The target is acyl-coenzyme A thioesterase 13 from Lupinus.

Target sequence: MDDPSNVELNEIVTRDIEDGNVGDEFAASSLKGIRVIKAHKGFILCDFIVHNQVSDENGNWHVGAIATLVDIIGSTVSYTFTSYHQVTVDFSISYYSTAKVQEEVEVEAKVIGKKEKLSAAIVEIRKKENGELVALGKLWFSSTIRAAQPSKL

Starting binder: GRKRIKKLVKRFKKQLKEVLKKFPKAGFDYYLMLFLLHKFFRANGVSLTYKEARDILEKDVGPDFPGIDVDFTPDPPFTLRIRFKDEELLREIQ

Structure prediction before any mutation:
């Protein structure tokens, strides 16, 4: 059940993601047309229709566009949980099937763990029509909390 | 600065050549190349916007790799894993 802070977070996340305030033109292009269905601390659910600008000449969703979407949504869900500036330190994406232009997918992102300055998120992409798994991303992020002398900024 | 960016571009191109040996028929998907460049710089302490990364990819990297815009994708299933941070730092934080 959403509490008042989750309602505000949902509105902010929805605006940033849907309006393309997610970096630059390439990042925004990869997410163009994405709709946030639900967002709260540690969780984001989106619908996305694959469009031709993110697809190859065979109509397949570019694996790099999928990776970009996974990175952006995963980073966003981690931010809803941590409130710190973050950098990706480990990125794993498994591709299980392709998605074609005009196919609709669900993108579900969750924070799945936190240990000290590290946080982990999983991003699952499935075809909305039949639930077929398209891709699964696993990301670890490190907060930019001023580290002890070893980081020497 | 600008000198650090030039050094990082050189290192990225060297690593990209090694990665492309794995895919001898064609280069990587353009979006994947852009993603890799962005994350490589981030891991080395340089935070680029995607616009800046695109400019570097197209102006400084692409001329050395004429096939970089070729749409090549391995058939699923496959897994791509990229570690961007020093493993020693990750072990310390665990």
């Amino acid at each position: 059940m959403d509490d008042p802070s989750n309602v505000e977070l949902n509105e902010i996340v929805t605006r940033d993601i849907e309006d393309g305030n997610v970096g630059d033109e390439f990042a925004a292009s990869s997410l163009k047309g994405i709709r946030v269905i639900k967002a709260h601390k540690g969780f984001i659910l989106c619908d996305f229709i694959v469009h031709n600008q993110v697809s190859d000449e065979n109509g397949n969703w570019h694996v790099g566009a999928i990776a970009t979407l996974v990175d952006i949504i995963g980073s966003t869900v981690s931010y809803t949980f941590t409130s710190y500036h973050q950098v990706t330190v480990d990125f794993s994406i498994s591709y299980y099937s392709t998605a074609k232009v005009q196919e609709e997918v669900e993108v579900e992102a969750k924070v799945i763990g936190k240990k000290e300055k590290l946080s982990a998120a999983i991003v699952e992409i499935r075809k909305k029509e039949n639930g077929e798994l398209v891709a699964l991303g696993k990301l670890w992020f490190s907060s930019t909390i001023r580290a002890a002398q070893p980081s020497k900024l | 600065g600008r000198k650090r960016i030039k050094k990082l571009v050189k290192r990225f191109k060297k690593q990209l050549k090694e990665v492309l040996k794995k895919f001898p028929k064609a280069g990587f998907d353009y979006y994947l190349m852009l993603f890799l460049l962005h994350k490589f710089f981030r891991a080395n302490g340089v935070s680029l916007t995607y616009k800046e990364a695109r400019d570097i990819l197209e102006k400084d990297v692409g001329p050395d790799f004429p096939g970089i815009d070729v749409d090549f994708t391995p058939d699923p299933p496959f897994t791509l894993r990229i570690r961007f941070k020093d493993e020693e730092l990750l072990r310390e934080i665990q």

All structures and binding outcomes here were computed, not measured.

The first candidate swapped Tyr31→Gly/Leu34→Gln in the starting binder, and its predicted affinity was compromised. In the parent, both residues leaned from helix 2 onto target Phe26. Tyr31 also touched target His62 and Gly64 and hydrogen-bonded to the backbone of target Gln53. The variant could not be placed reliably. Losing the ring and making its neighbor polar probably stripped this patch of its cover, though neither swap was tested alone.

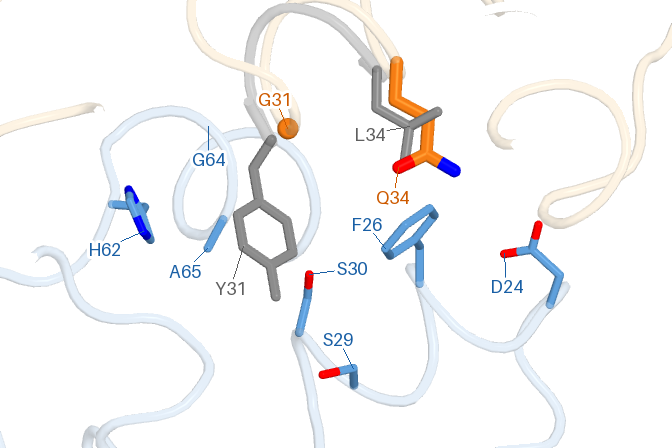
Tyr31→Gly/Leu34→Gln laid onto the parent's pose near target Phe26, His62 and Gly64, with old side chains gray, new ones orange and target residues blue. The close-ups each come from a single predicted structure, whose polar contacts are dashed; the text follows the consensus of the predictions, so the two can differ.

For Thr49→Ser/Gln94→Arg, the predicted effect on binding was about nil. Neither loop position held a steady contact before or after. The pose shifted, bringing binder Tyr31 against target Val54 and binder His38 against target Phe26, while binder Leu90 left target Val89. The parent was kept.

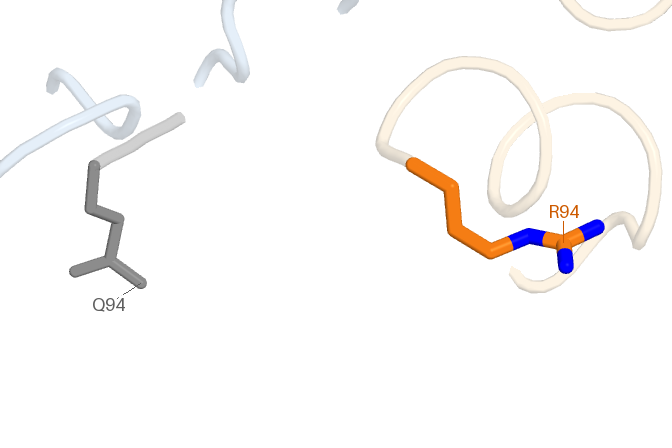
Gln94→Arg, with the old binder laid onto the new pose and no target residue close enough to draw.

With Phe35→Val/Lys39→His, the modelled complex seemed far more loosely bound, and its geometry was uncertain. Phe35 had rested on target Ala67, Asp71 and Phe91. Lys39 had made a salt bridge with target Asp71 and a hydrogen bond to target Thr88. Valine is much smaller than phenylalanine, and histidine is shorter than lysine and mostly uncharged, so the pair likely gave up both packing and charge pairing.

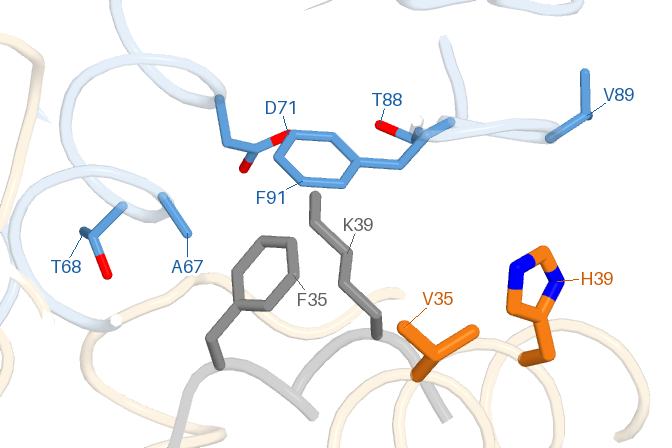
Phe35→Val/Lys39→His laid onto the parent's pose near target Ala67, Asp71, Thr88 and Phe91.

Relative to the parent, Leu32→Ser/Arg42→His reduced predicted binding. Leu32 had covered target Val63 and Gly64, whereas Arg42 had no lasting contact. No dependable pose emerged. A small polar residue at the nonpolar patch was the more obvious suspect, but this pair could not settle that.

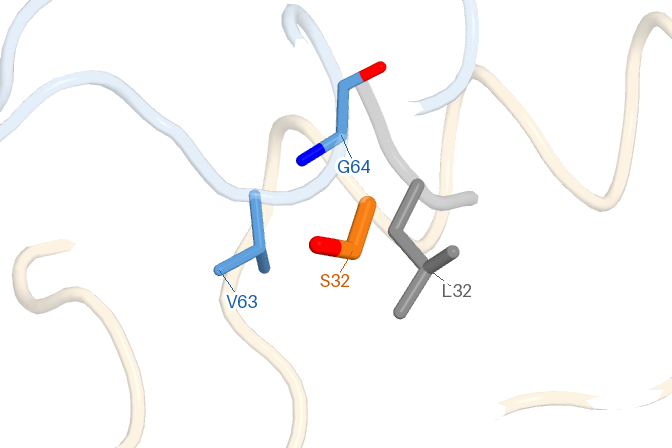
Leu32→Ser beside target Val63 and Gly64.

The computed change for Phe78→Lys/Phe84→Gln was a large decrease in binding. These residues lay at either end of the binder stretch that paired with a target strand. Phe78 lay against target Tyr95 and Phe84 against target Thr88 and Val89, and each also made a backbone hydrogen bond. The variant found no convincing placement. Polar side chains can keep such backbone bonds in principle, so lost hydrophobic packing was the likelier cause.

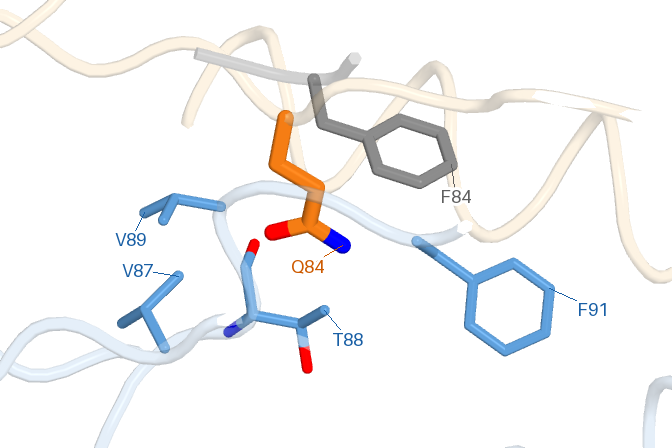
Phe84→Gln beside target Val87, Thr88, Val89 and Phe91.

Predicted affinity for Leu32→Ala alone was compromised. Leucine's contacts with target Val63 and Gly64 gave way to an ill-defined pose. Since alanine is also nonpolar, position 32 appeared to need enough bulk to reach the patch, which fitted the serine result too.

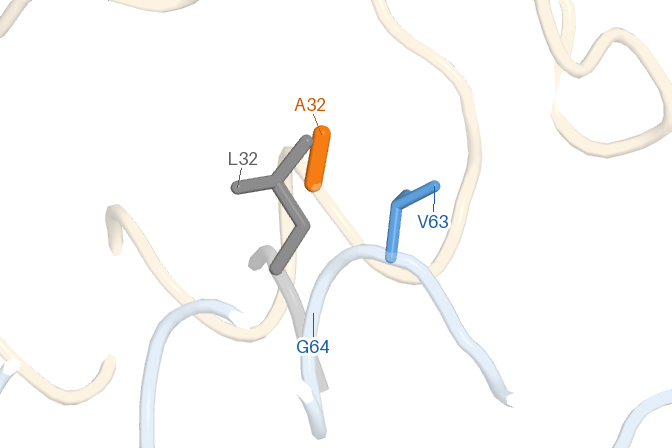
Leu32→Ala beside target Val63 and Gly64.

The effect of Asp71→Leu/Phe78→Ile on binding was predicted to be unfavorable. Binder Asp71 had sat close to target Asp56, so removing its charge might have eased a repulsion. Any such benefit went unseen, because the complex could not be modelled with confidence. Isoleucine may have been a poor substitute for the flat ring against target Tyr95, or the aspartate may have supported its own loop.

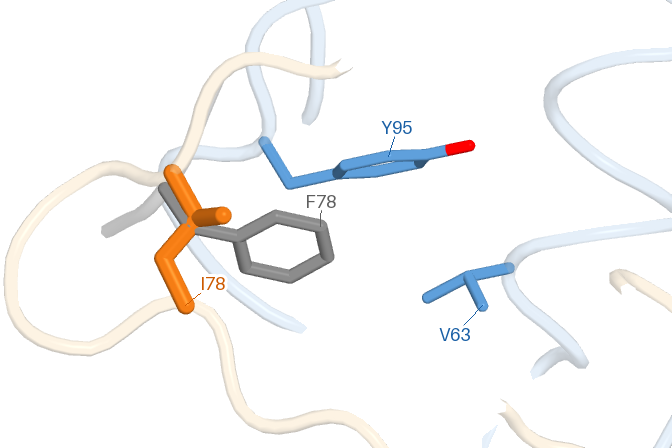
Phe78→Ile beside target Val63 and Tyr95.

With Thr49→Met/Phe78→Tyr, the predicted complex seemed more loosely bound. Thr49 had made no steady contact, and tyrosine added only a hydroxyl to the ring facing target Tyr95, yet the pose became unreliable. The contacts did not explain this. All three replacements of Phe78 had now lost ground, hinting at a close fit, but each came with a second swap.

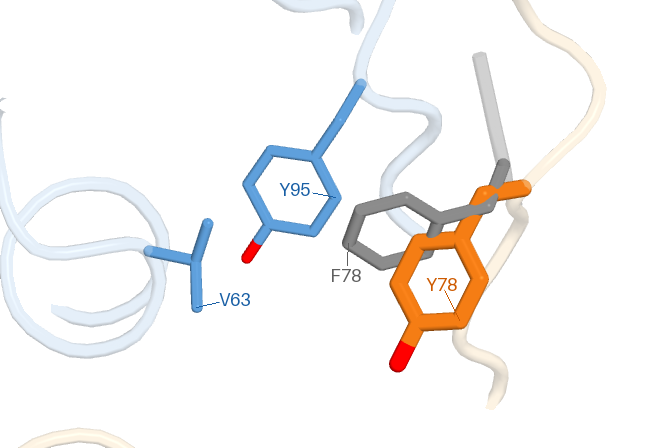
Phe78→Tyr beside target Val63 and Tyr95.

Glu52→Arg did essentially nothing to predicted binding. This helix 3 position had no stable target contact with either charge, which probably explained the tolerance. The starting binder remained the parent.

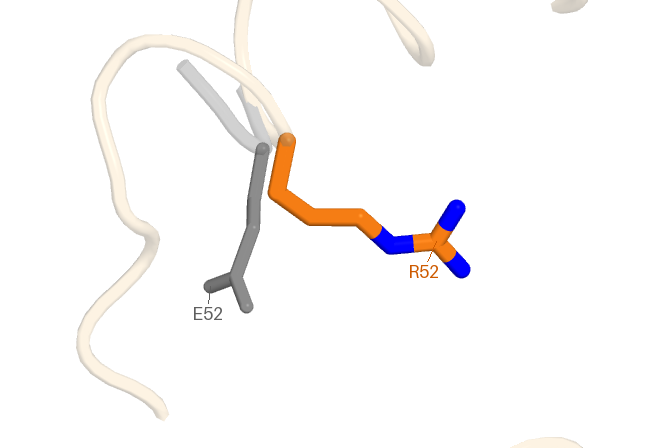
Glu52→Arg, with the old binder laid onto the new pose and no target residue near enough to show.

The computed change for Lys85→Ile/Ile93→Leu was a large increase in binding. Lys85 had only grazed target Val89, whereas isoleucine settled against it, a natural match of two branched, nonpolar side chains. Position 93 stayed on target Leu118. Elsewhere, binder Ile5 and Val46 reached target Pro150, and binder Gly45 made a backbone hydrogen bond with target Ala148. Binder Lys39 lost its bond to target Thr88, and binder Leu90 its contact with target Val89. The new packing and the hold on the target's tail plausibly outweighed those losses, though credit could not be split between the swaps. This candidate became the parent.

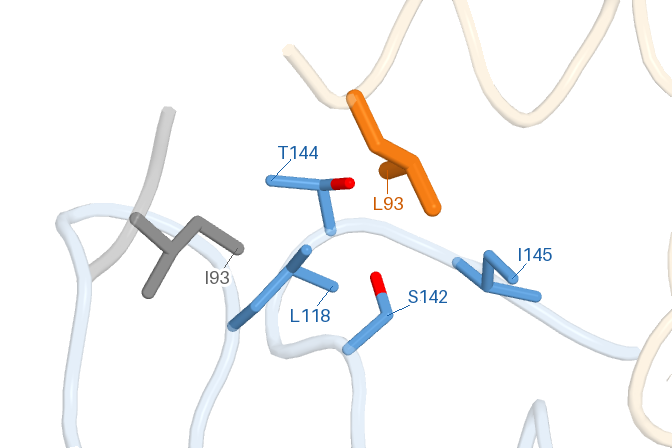
Ile93→Leu, with the old binder laid onto the new pose, near target Leu118, Ser142, Thr144 and Ile145.

Predicted affinity for Leu32→Trp/Ile82→Val was severely compromised. Tryptophan met target Phe91 instead of Val63 and Gly64, while Val82 kept the backbone bond to target Phe91. The pose moved, and binder Ile5, Arg42 and Gly45 lost target Pro150, Val87 and Ala148, respectively. The large ring may have displaced the binder, suggesting an upper size limit at position 32, although the valine could have contributed.

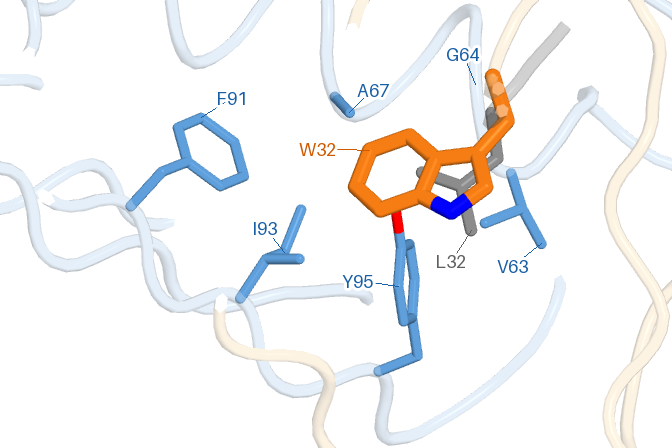
Leu32→Trp near target Val63, Gly64, Ala67 and Phe91.

The predicted effect of Tyr31→Lys/Leu32→Ala was strongly unfavorable. The two residues had together covered target Phe26, His62, Val63 and Gly64, and without them no trustworthy pose was found. Alanine at 32 had already hurt on its own in the starting binder. Trading the neighboring ring for a flexible, charged chain probably added to the damage.

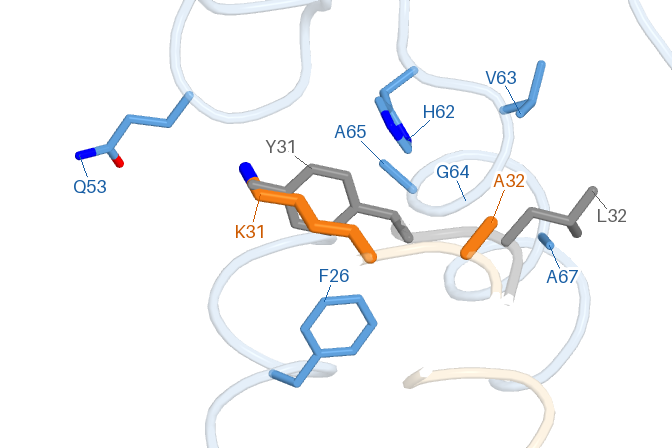
Tyr31→Lys/Leu32→Ala near target Phe26, His62, Val63 and Gly64.

With Pro76→Leu/Leu93→Thr, the modelled complex seemed more loosely bound. Leu76 kept proline's contacts with target Tyr96, Ser97 and Thr98, but the smaller, more polar Thr93 only brushed target Leu118. Binder Ile5 also left target Pro150, and binder Thr73 left target Val63. Weaker packing at position 93 was one plausible cause, and a loop made floppier without its proline was another.

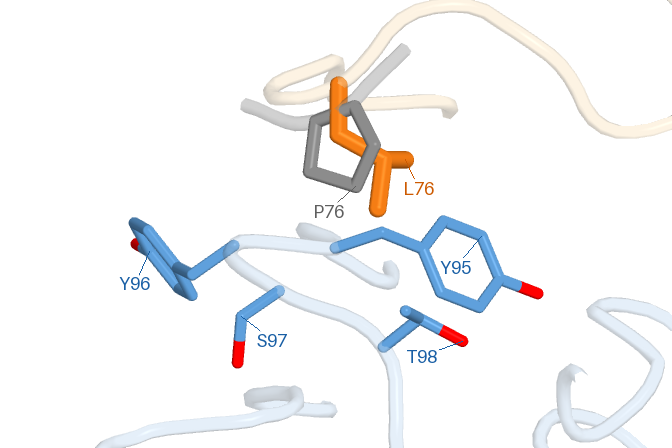
Pro76→Leu beside target Tyr95, Tyr96, Ser97 and Thr98.

Phe84→Leu left predicted binding about where the parent had it. Leucine preserved the contacts with target Thr88, Val89 and Phe91 and the backbone bond to Val89. New contacts, including binder Ile82 with target Phe91 and binder Ile85 with target Ile145, brought no clear gain. Taken with the earlier glutamine pair, this suggested that the site needed a nonpolar side chain but not a ring. The swap was not carried forward.

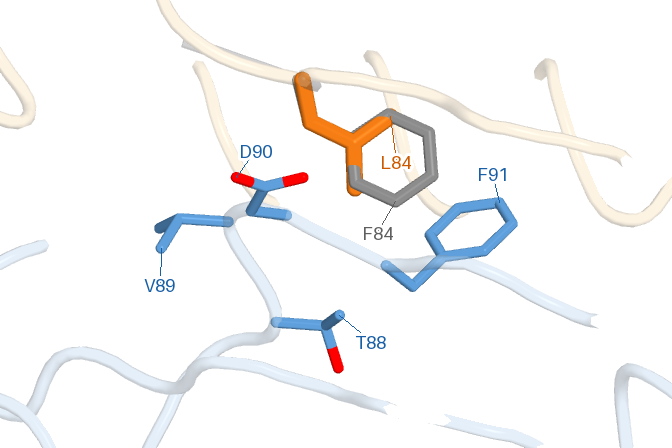
Phe84→Leu beside target Thr88, Val89, Asp90 and Phe91.

The computed change for Leu90→Met was an increase in binding. In this parent, Leu90 on helix 4 had no steady target contact. Methionine reached target Val89, Leu118 and Trp140, and binder Arg42 gained a hydrogen bond to the backbone of target Gln86. The longer, unbranched side chain probably let it fit a hydrophobic cluster that leucine missed. The swap was kept.

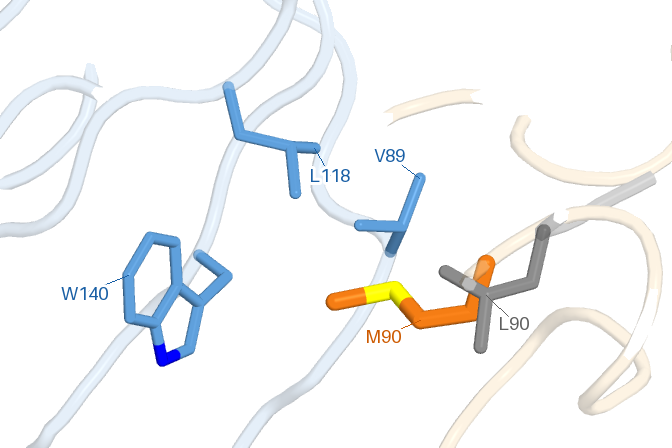
Leu90→Met beside target Val89, Leu118 and Trp140.

That candidate was the best overall. It carried Lys85→Ile/Leu90→Met/Ile93→Leu, had a confidently modelled interface and was predicted to bind far better than the starting binder.

Final binder: GRKRIKKLVKRFKKQLKEVLKKFPKAGFDYYLMLFLLHKFFRANGVSLTYKEARDILEKDVGPDFPGIDVDFTPDPPFTLRIRFIDEELMRELQ

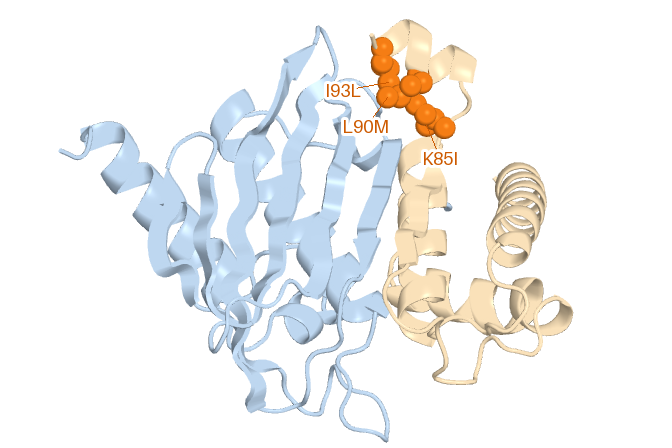
The whole final complex, with the target pale blue, the binder pale orange and the side chains that differ from the start as orange spheres.

On this target, the predictions favored a binder that combined strand pairing with nonpolar packing. Binder residues 78, 80, 82 and 84 bonded to the backbone of target Tyr95, Ile93, Phe91 and Val89. Phenylalanine was the safest choice at 78, and phenylalanine or leucine served at 84. Binder Arg81 and Arg83 paired with target Asp90, though neither was varied.

On binder helix 2, the predictions favored keeping Tyr31 against target Phe26 and His62, a medium-sized leucine at 32 over target Val63 and Gly64, Phe35 against target Ala67 and Phe91, and the positive Lys39 opposite target Asp71. The predicted gains came with hydrophobic side chains at binder 85, 90 and 93, facing target Val89, Leu118 and Trp140, and were accompanied by contacts with the target's tail at Ala148 and Pro150.

The changes to avoid, by these predictions, were shrinking Leu32 and, with less certainty because the swaps came in pairs, enlarging it or putting small or polar residues at the other packing positions. Swaps confined to positions with no steady contact before or after made little difference.